# Interface mutations in a nanobody designed against AadR

## The starting design

The target was the transcriptional activatory protein AadR from Leuconostoc, possibly a single domain of it, and the binder was a 125-residue nanobody. Nothing was measured experimentally: all structures and effects on binding described here are computed predictions.

Target sequence: MRKLTHPNHNCISETVLFSQLPQDELNMISKQINYIEYAPGETIFDVEDDSDRLLLVHQGKLKISQTSSNGKEQTLYFLNEGDIDGEESLIIGSRHAVTCVAVIKSRICEIRRGDFLTLTKRQPTIGLSLAISIAEKMQKLQTQQANLLTGSVEDRLLKFLKDTAEETDSLSFELPMSKKELAAYLGTIPATLSRNFTKLEEKRIISNSSKGKIVLNITKIDNP

Starting nanobody: DVQLVESGGGSVQAGGSLRLSCAASGKISSLSMVGWFRQAPGKEREGVAAGLVRYGANYYADSVKGRFTVSLDNAENTVYLQMNSLKPEDTALYYCAAADEFSNLPFRVSSWDYWGQGTQVTVSS

Backbone model:
């Protein structure tokens, strides 16, 4: 790794965490933020390292992975530009349970826990900005998990419609629940469910009758 | 897809004010970020202001802090940029932008999904 000691820290002026601080706070924080360049394949942190920093990917891409009991690496997810890591260590303080490696040349903004906490005491708005970042990250990860574990919302919706048709012995049927209830049942939100109904209609997999029924337009489907 | 149409550009003397508007074809309340970029001739497109739709938090480039204000009117489905104390350096084509996803780096062009055609602002000395 290489600490970059020139020029202006874009991490400060470009990020939601710091960009709106008063100028005197910007001057102080610039001395506490490290801007570090990692070569491809270089380790940012490894399992059992102390987790005592907040990281932001300013440029590049990182891979989060763990090693299984048989020594095989398994990629869990990627951190792209604008993604943060280490937010839990700001509160809990822990050791890393995973490995983080640069996929390509990457430049990382980092601040130590103690320095960040001191800043938040002087500028409480930093805490709100971090909370927003964490909330958005959580929502993104929850969506990704739902897609990976249970298939796409489109796939889950189609399966539900097929099951309903089978249960009613008819390709034309009313939904057995409201769309709001169906969104919750399928592990999604109403907006996403509505878009997926539209996708199925555009593909001519379903249609709506004038009587408010759903018509499933399946003539034959090859299953592998 | 969200279509964005800017208006309100024009010519003004240094020290003057302008208010840009951006009408959206889809509901702004379903977006994560709205904002404004600008591009002067021969220069790269640069971020000016960004607003987080859900949280009401706004962010500004250093060059415009204290002079520009981004705001959102959900009822009119419109994004605004109030520009005060204009300088000749503010002369540029101003673009409205929107994004489906939040970014901690909102002034990166790559963080934004939808773009308007731009409206010209010219500030004369």
């Amino acid at each position: 790794m290489r600490k970059l000691t020139h020029p202006n820290h874009n991490c400060i002026s470009e990020t939601v965490l710091f960009s709106q601080l008063p100028q005197d706070e910007l001057n102080m924080i610039s001395k506490q933020i490290n801007y570090i360049e990692y070569a491809p394949g270089e380790t940012i942190f490894d399992v059992e390292d102390d987790s005592d920093r907040l990281l932001l990917v300013h440029q590049g891409k990182l891979k989060i992975s763990q090693t299984s009991s048989n020594g095989k690496e398994q990629t869990l997810y990627f951190l792209n530009e604008g993604d943060i890591d280490g937010e839990e260590s700001l509160i809990i303080g822990s050791r890393h349970a995973v490995t983080c490696v640069a996929v390509i040349k990457s430049r990382i903004c980092e601040i130590r826990r103690g320095d960040f906490l001191t800043l938040t005491k002087r500028q409480p708005t930093i805490g709100l900005s971090l909370a927003i970042s964490i909330a958005e990250k959580m929502q993104k990860l929850q969506t990704q998990q739902a897609n990976l574990l249970t298939g796409s919302v489109e796939d889950r919706l189609l399966k539900f419609l097929k099951d309903t048709a089978e249960e009613t012995d008819s390709l034309s049927f009313e939904l057995p629940m409201s769309k709001k209830e169906l969104a919750a049942y399928l592990g999604t939100i109403p907006a996403t469910l509505s878009r997926n109904f539209t996708k199925l209609e555009e593909k001519r997999i379903i249609s709506n009758s004038s009587k408010g029924k759903i018509v499933l337009n399946i003539t034959k489907i090859d299953n592998p | 897809d969200v279509q964005l149409v800017e208006s309100g550009g024009g010519s003004v003397q240094a020290g003057g004010s302008l208010r840009l508007s951006c009408a959206a074809s889809g509901k702004i309340s379903s977006l994560s970020m709205v904002g404004w970029f600008r591009q002067a001739p021969g220069k790269e497109r640069e971020g000016v202001a960004a607003g987080l739709v859900r949280y009401g938090a706004n962010y500004y480039a250093d060059s415009v802090k204290g002079r520009f204000t981004v705001s959102l009117d959900n009822a009119e489905n419109t994004v605004y940029l109030q520009m005060n104390s204009l300088k000749p350096e503010d002369t540029a084509l101003y673009y409205c932008a929107a994004a489906d996803e939040f970014s901690n780096l909102p002034f990166r062009v790559s963080s934004w999904d939808y773009w308007g055609q731009g409206t010209q602002v010219t500030v004369s000395s």

Residues are numbered sequentially along each chain, without an antibody numbering scheme.

The nanobody's CDR3 lay along the target loop containing Glu14 and Val16. Its Asn104 paired backbones with Val16, Leu105 rested against the target's strand residues Leu56, His58 and Gly82, and Arg108 formed salt bridges with Glu14 and Glu81. Binder residues Arg54, Tyr55 and Phe102 met a target helix around Ile132 and Glu136, while Tyr59 and the framework's Lys65 reached the target loop near Ser19 and Gln20.

Each candidate added mutations to the incumbent, the best design so far, and was compared with it. Mutations always refer to the nanobody.

## CDR3 and the target's loop and strands

Relative to the starting design, A57L with P106I was predicted to bind better. In CDR2, Ala57 had made no steady contact, whereas leucine reached Leu128 on the target helix. In CDR3, Ile106 kept proline's packing on target Val16 and added a backbone hydrogen bond with Glu14, plausibly because isoleucine has the amide hydrogen that proline lacks. Either mutation could have contributed, and both were carried forward.

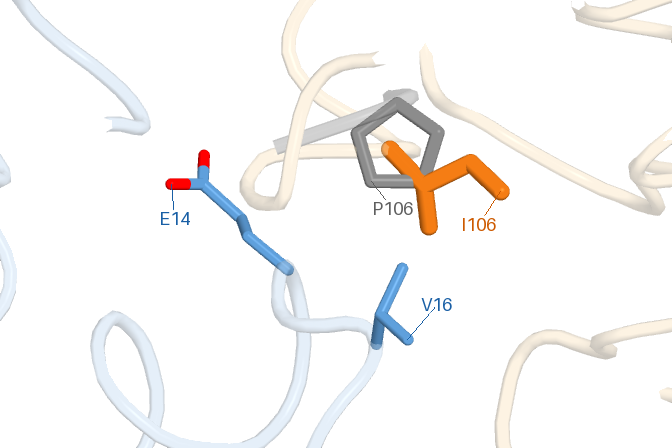
P106I beside target Glu14 and Val16, with the old side chain gray, the new one orange and target residues blue. Each close-up shows one of several predicted models, with close polar atoms joined by dashes; the text counts only contacts that most of the models share.

The S103K and N104S candidate was predicted to lose much of the incumbent's affinity. Position 103 only grazed the target as either serine or lysine. Ser104 retained the backbone pairing with target Val16 and touched Ile84, but gave up asparagine's hydrogen bonds to Ser133 and the Gly82 backbone. Serine may have been too short to bridge those partners.

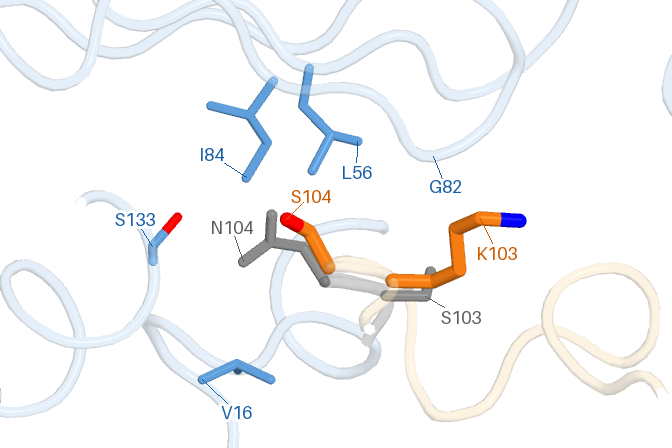
N104S and S103K with target Val16, Leu56, Gly82, Ile84 and Ser133.

With N104R and L105Y, modelled binding became far weaker. The candidate could not be placed reliably on the target, so its contacts were unknown. Both mutations enlarged residues lying against target Leu56 and Gly82, making crowding a possible cause.

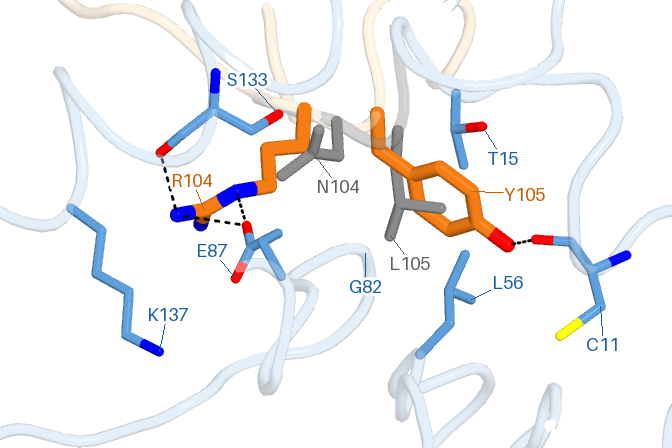
N104R and L105Y with target Cys11, Thr15, Leu56, Gly82 and Ser133.

Compared with the incumbent, L105F with F107L was predicted to bind more tightly. Leu105 had packed on target Leu56, His58, Glu81 and Gly82. Phenylalanine let go of Glu81 but extended to Asn10, Cys11, Thr15 and Val57, suggesting that a flat, nonpolar ring filled the space between loop and strands more fully. Leu107 preserved the backbone hydrogen bond with Glu14 and also packed against that residue, while binder Leu52 gained contact with Val16. The pair joined A57L and P106I in the incumbent.

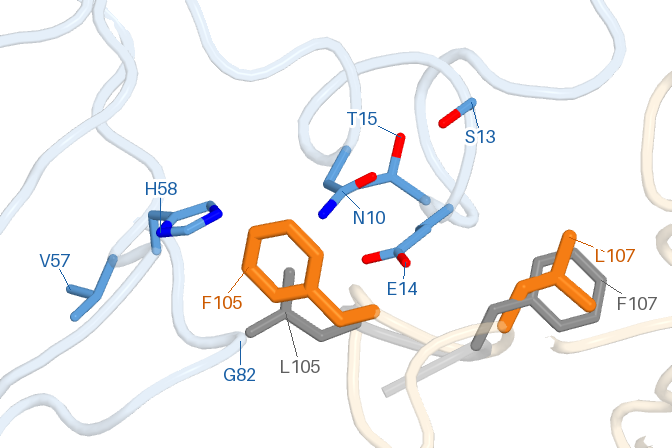
L105F and F107L with target Asn10, Glu14, Thr15, Val57, His58 and Gly82.

The N104L and F105R candidate was expected to suffer a large loss of affinity. No dependable binding arrangement emerged. Leucine could not supply the side-chain hydrogen bonds of Asn104, and arginine brought a charge to the position that had held a nonpolar ring; either might have disrupted the fit.

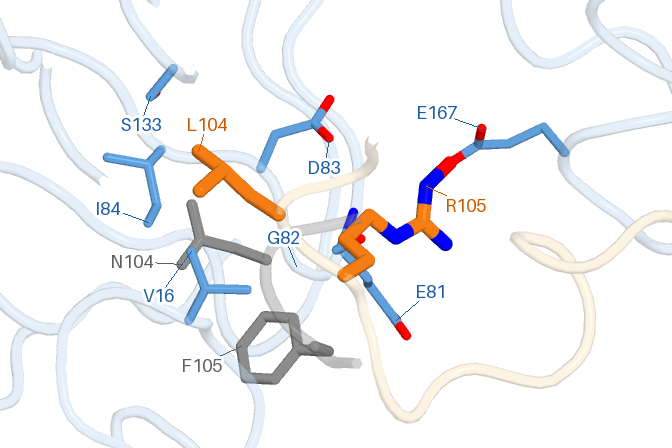
F105R and N104L with target Val16, Glu81, Gly82, Ile84 and Ser133.

## The helix face and the CDR3 contact surface

For Y55S with I106V, predicted binding fell sharply. Tyr55 in CDR2 had packed on the target helix at Ile132 and Glu136 and hydrogen-bonded to the glutamate, whereas serine made no lasting contact. Val106 reproduced isoleucine's contacts with Glu14 and Val16. The missing tyrosine was therefore the likelier cause, although it was not tested alone.

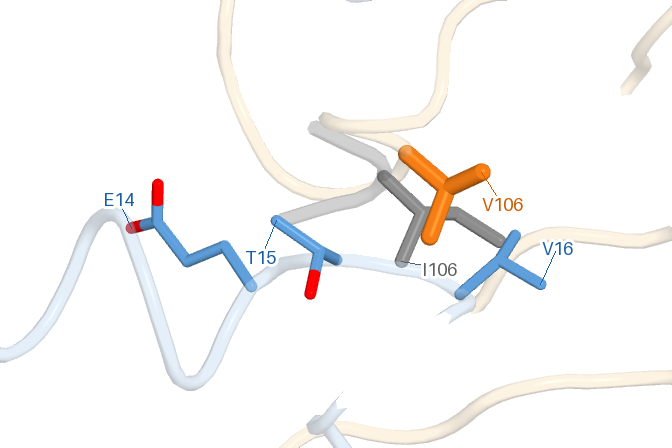
I106V with target Glu14, Thr15 and Val16.

Relative to the incumbent, F105Y with L107E was predicted to bind far worse. The model settled on no trustworthy pose. Tyrosine's hydroxyl may have fitted poorly in the space around Phe105, and Glu107 may have been repelled by target Glu14, against which leucine had packed.

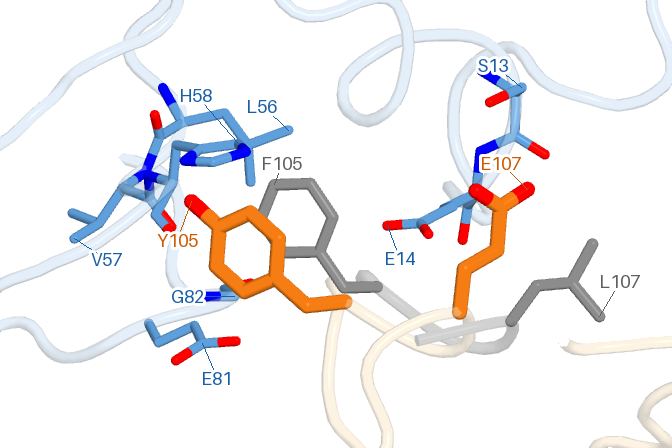
F105Y and L107E laid onto the earlier design's pose, with target Glu14, Leu56, Val57, His58, Glu81 and Gly82.

The N104Y and F105S candidate was computed to have much lower affinity. Tyr104 kept the backbone pairing with target Val16 and packed on neighbors including Thr15 and Ile84, but lost the hydrogen bonds to Ser133 and the Leu17 backbone. Ser105 touched and hydrogen-bonded to Gly82, leaving the rest of phenylalanine's site vacant. Moving the aromatic ring one position earlier apparently did not compensate.

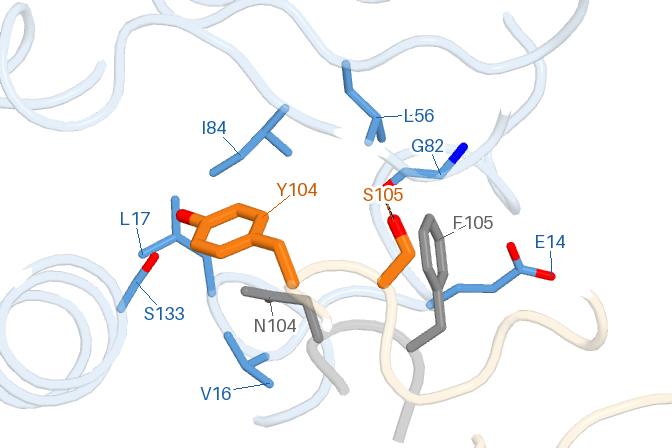
N104Y and F105S with target Val16, Leu17, Leu56, Gly82, Ile84 and Ser133.

In the case of Y55K with F102Y, modelled binding deteriorated greatly. The resulting complex was too uncertain to read contacts from. Both original rings had packed on target Ile132 and Glu136, with Phe102 also touching Val16 and Ser133. Lysine removed one ring and tyrosine made the other more polar, which may have suited this partly hydrophobic surface poorly.

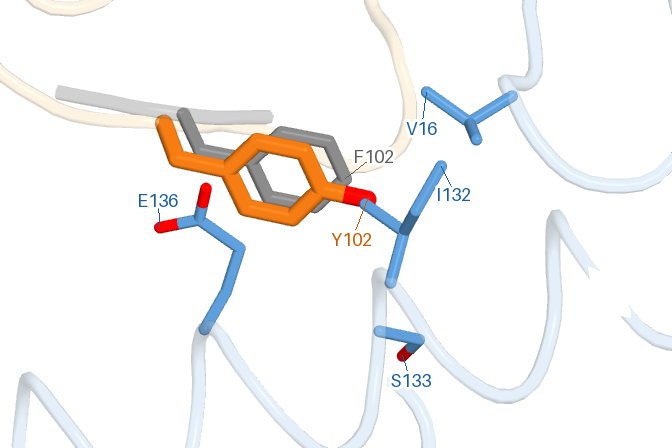
F102Y with target Val16, Ile132, Ser133 and Glu136.

Against the incumbent, R54N with Y59L was expected to bind much less well. Arg54 had formed a salt bridge with target Glu136 and a hydrogen bond with Gln139; the shorter, neutral asparagine held neither. Leu59 exchanged tyrosine's packing on Val16 and Gln20 for Glu14, Thr15 and Ser19. Hydrogen bonds from binder Tyr60 and Lys65 to the target loop also disappeared, suggesting that this side of the nanobody had shifted.

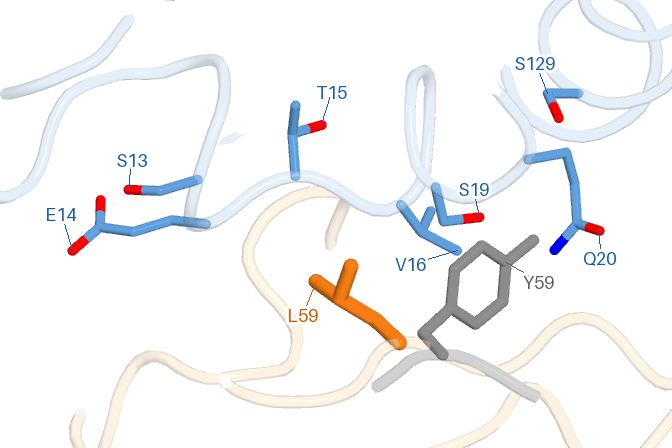
Y59L with target Glu14, Thr15, Val16, Ser19 and Gln20.

The Y55R and F105T candidate was predicted to give up a great deal of affinity. Arg55 formed a salt bridge with target Glu136, but binder Arg54 lost its own, and tyrosine's packing was gone. Thr105 reached only Gly82. The candidate thus seemed to relocate an existing charge pair while surrendering two aromatic rings.

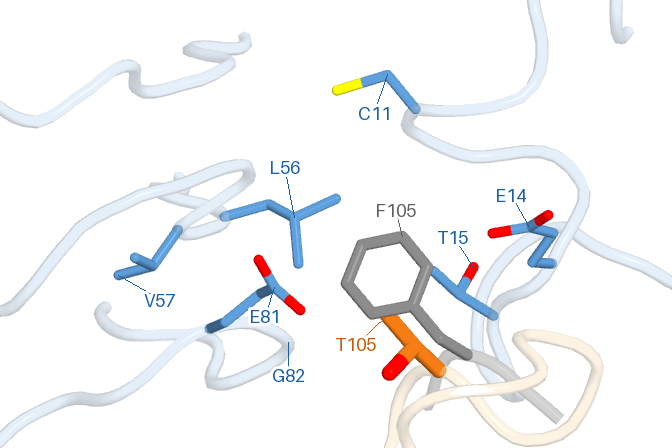
F105T with target Cys11, Thr15, Leu56, Val57, Glu81 and Gly82.

## The surface around target Glu14 and Glu81

With S103A and R108L, computed binding dropped steeply. Ala103, like serine, only brushed the target. Arg108 had formed salt bridges with target Glu14 and Glu81 and hydrogen-bonded to His58, whereas leucine merely packed on Glu14. Removing a positive charge from between acidic residues was the more plausible explanation.

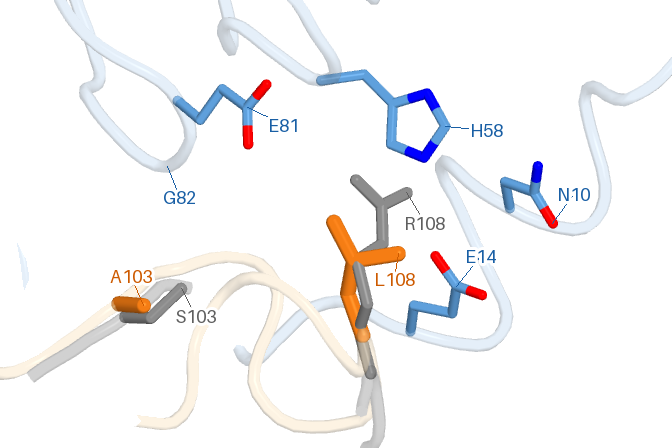
R108L and S103A with target Asn10, Glu14, His58, Glu81 and Gly82.

Relative to the incumbent, S103N with W112Y was predicted to bind better. Asn103 hydrogen-bonded to the backbone of target Glu81, which the shorter serine had only skimmed. Position 112 in CDR3 made no steady target contact as tryptophan or tyrosine, so the contacts revealed nothing of its role. Elsewhere, binder Leu52 gained packing on target Ile132 and binder Leu57 lost Leu128. Both mutations entered the incumbent.

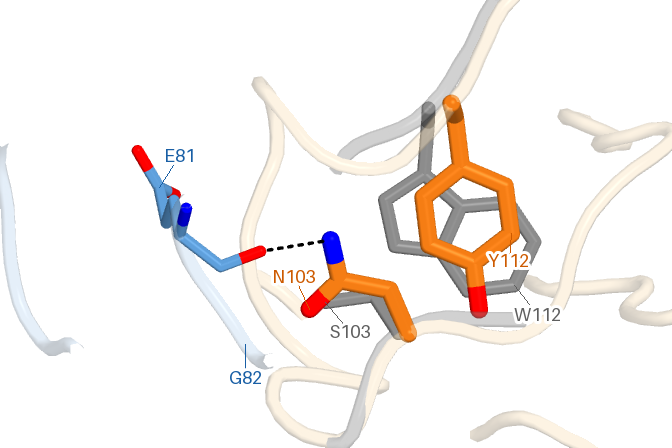
S103N and W112Y, with target Glu81 and Gly82.

The N58G and L107V candidate was expected to lose affinity. Binder Asn58 in CDR2 had made only marginal contact with target Gln20, and glycine made none consistently. Val107 still packed on Glu14 but lacked leucine's backbone hydrogen bond to it. That lost bond, or extra flexibility from the glycine, could have accounted for the decline.

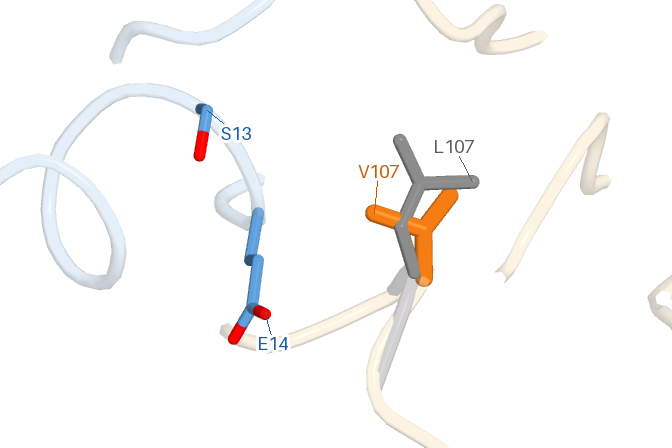
L107V with target Ser13 and Glu14.

For N104Y with R108L, predicted binding became much poorer. No credible placement on the target was obtained. The pair removed both the asparagine that hydrogen-bonded to target Leu17 and Ser133 and the arginine that linked Glu14 and Glu81. Each mutation had already appeared in another candidate predicted to be much weaker.

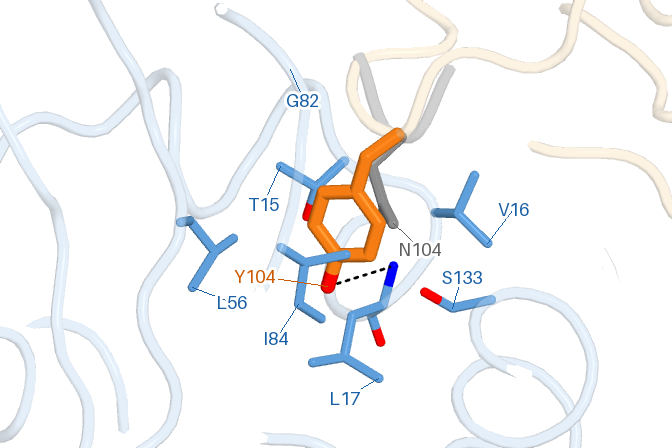
N104Y with target Thr15, Val16, Leu17, Leu56, Gly82, Ile84 and Ser133.

## The CDR2 tyrosines

Compared with the incumbent, Y55F with Y59V was computed to bind far more weakly. Phe55 still packed on target Ile132 but, lacking a hydroxyl, no longer engaged Glu136. Val59 kept contact with Val16 while trading Gln20 for Glu14 and Ser19. As in the Y59L candidate, binder Tyr60 and Lys65 lost their hydrogen bonds to the target, hinting that the large ring at 59 helped position this edge.

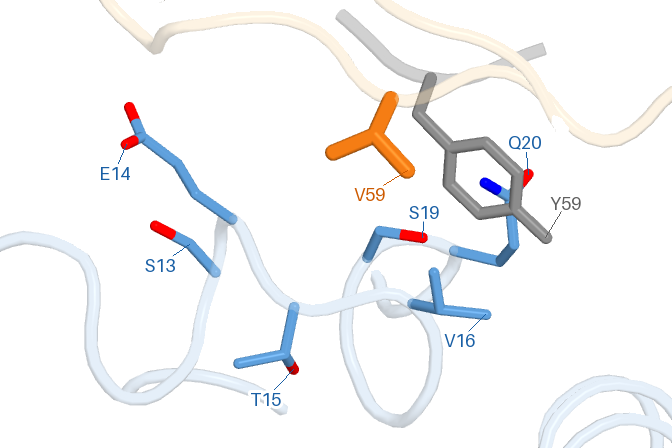
Y59V with target Glu14, Thr15, Val16, Ser19 and Gln20.

## The resulting design and the target's preferences

The best design overall carried A57L, S103N, L105F, P106I, F107L and W112Y. It was predicted to bind far better than the starting nanobody, and its interface was modelled with confidence.

Final nanobody: DVQLVESGGGSVQAGGSLRLSCAASGKISSLSMVGWFRQAPGKEREGVAAGLVRYGLNYYADSVKGRFTVSLDNAENTVYLQMNSLKPEDTALYYCAAADEFNNFILRVSSYDYWGQGTQVTVSS

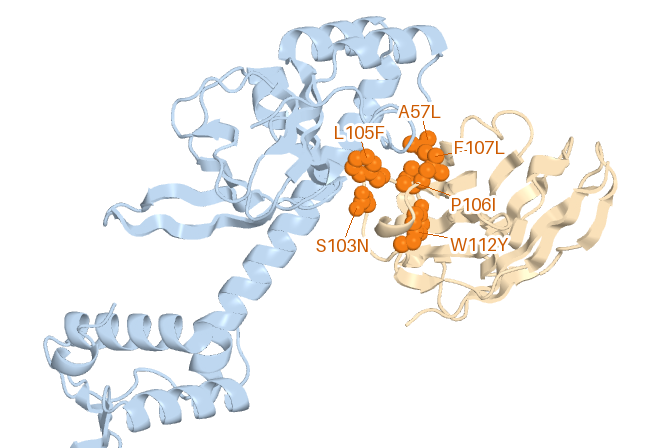
The whole final complex, with the target pale blue, the binder pale orange and side chains that differ from the start as orange spheres.

Because mutations came in pairs, preferences at single positions remained inferences. The predictions favored a CDR3 whose backbone paired with the target loop, through binder position 104 at Val16 and positions 106 and 107 at Glu14, with isoleucine and leucine at the latter two. They favored asparagine at 104 for hydrogen bonding to Leu17 and Ser133, asparagine at 103 for reaching the Glu81 backbone, phenylalanine at 105 between the loop and strands, and arginine at 108 between Glu14 and Glu81.

On the target helix, they favored binder Arg54 and Tyr55 as partners for Glu136, with Tyr55 and Phe102 covering Ile132, while binder Tyr59 suited the loop at Val16 and Gln20. Leu57 and Tyr112 made no steady target contact in the final model, leaving their value uncertain. The predictions argued against replacing Asn104, placing small, charged or hydroxyl-bearing residues at 105, introducing an acid at 107, neutralizing either arginine, or giving up the tyrosines at 55 and 59.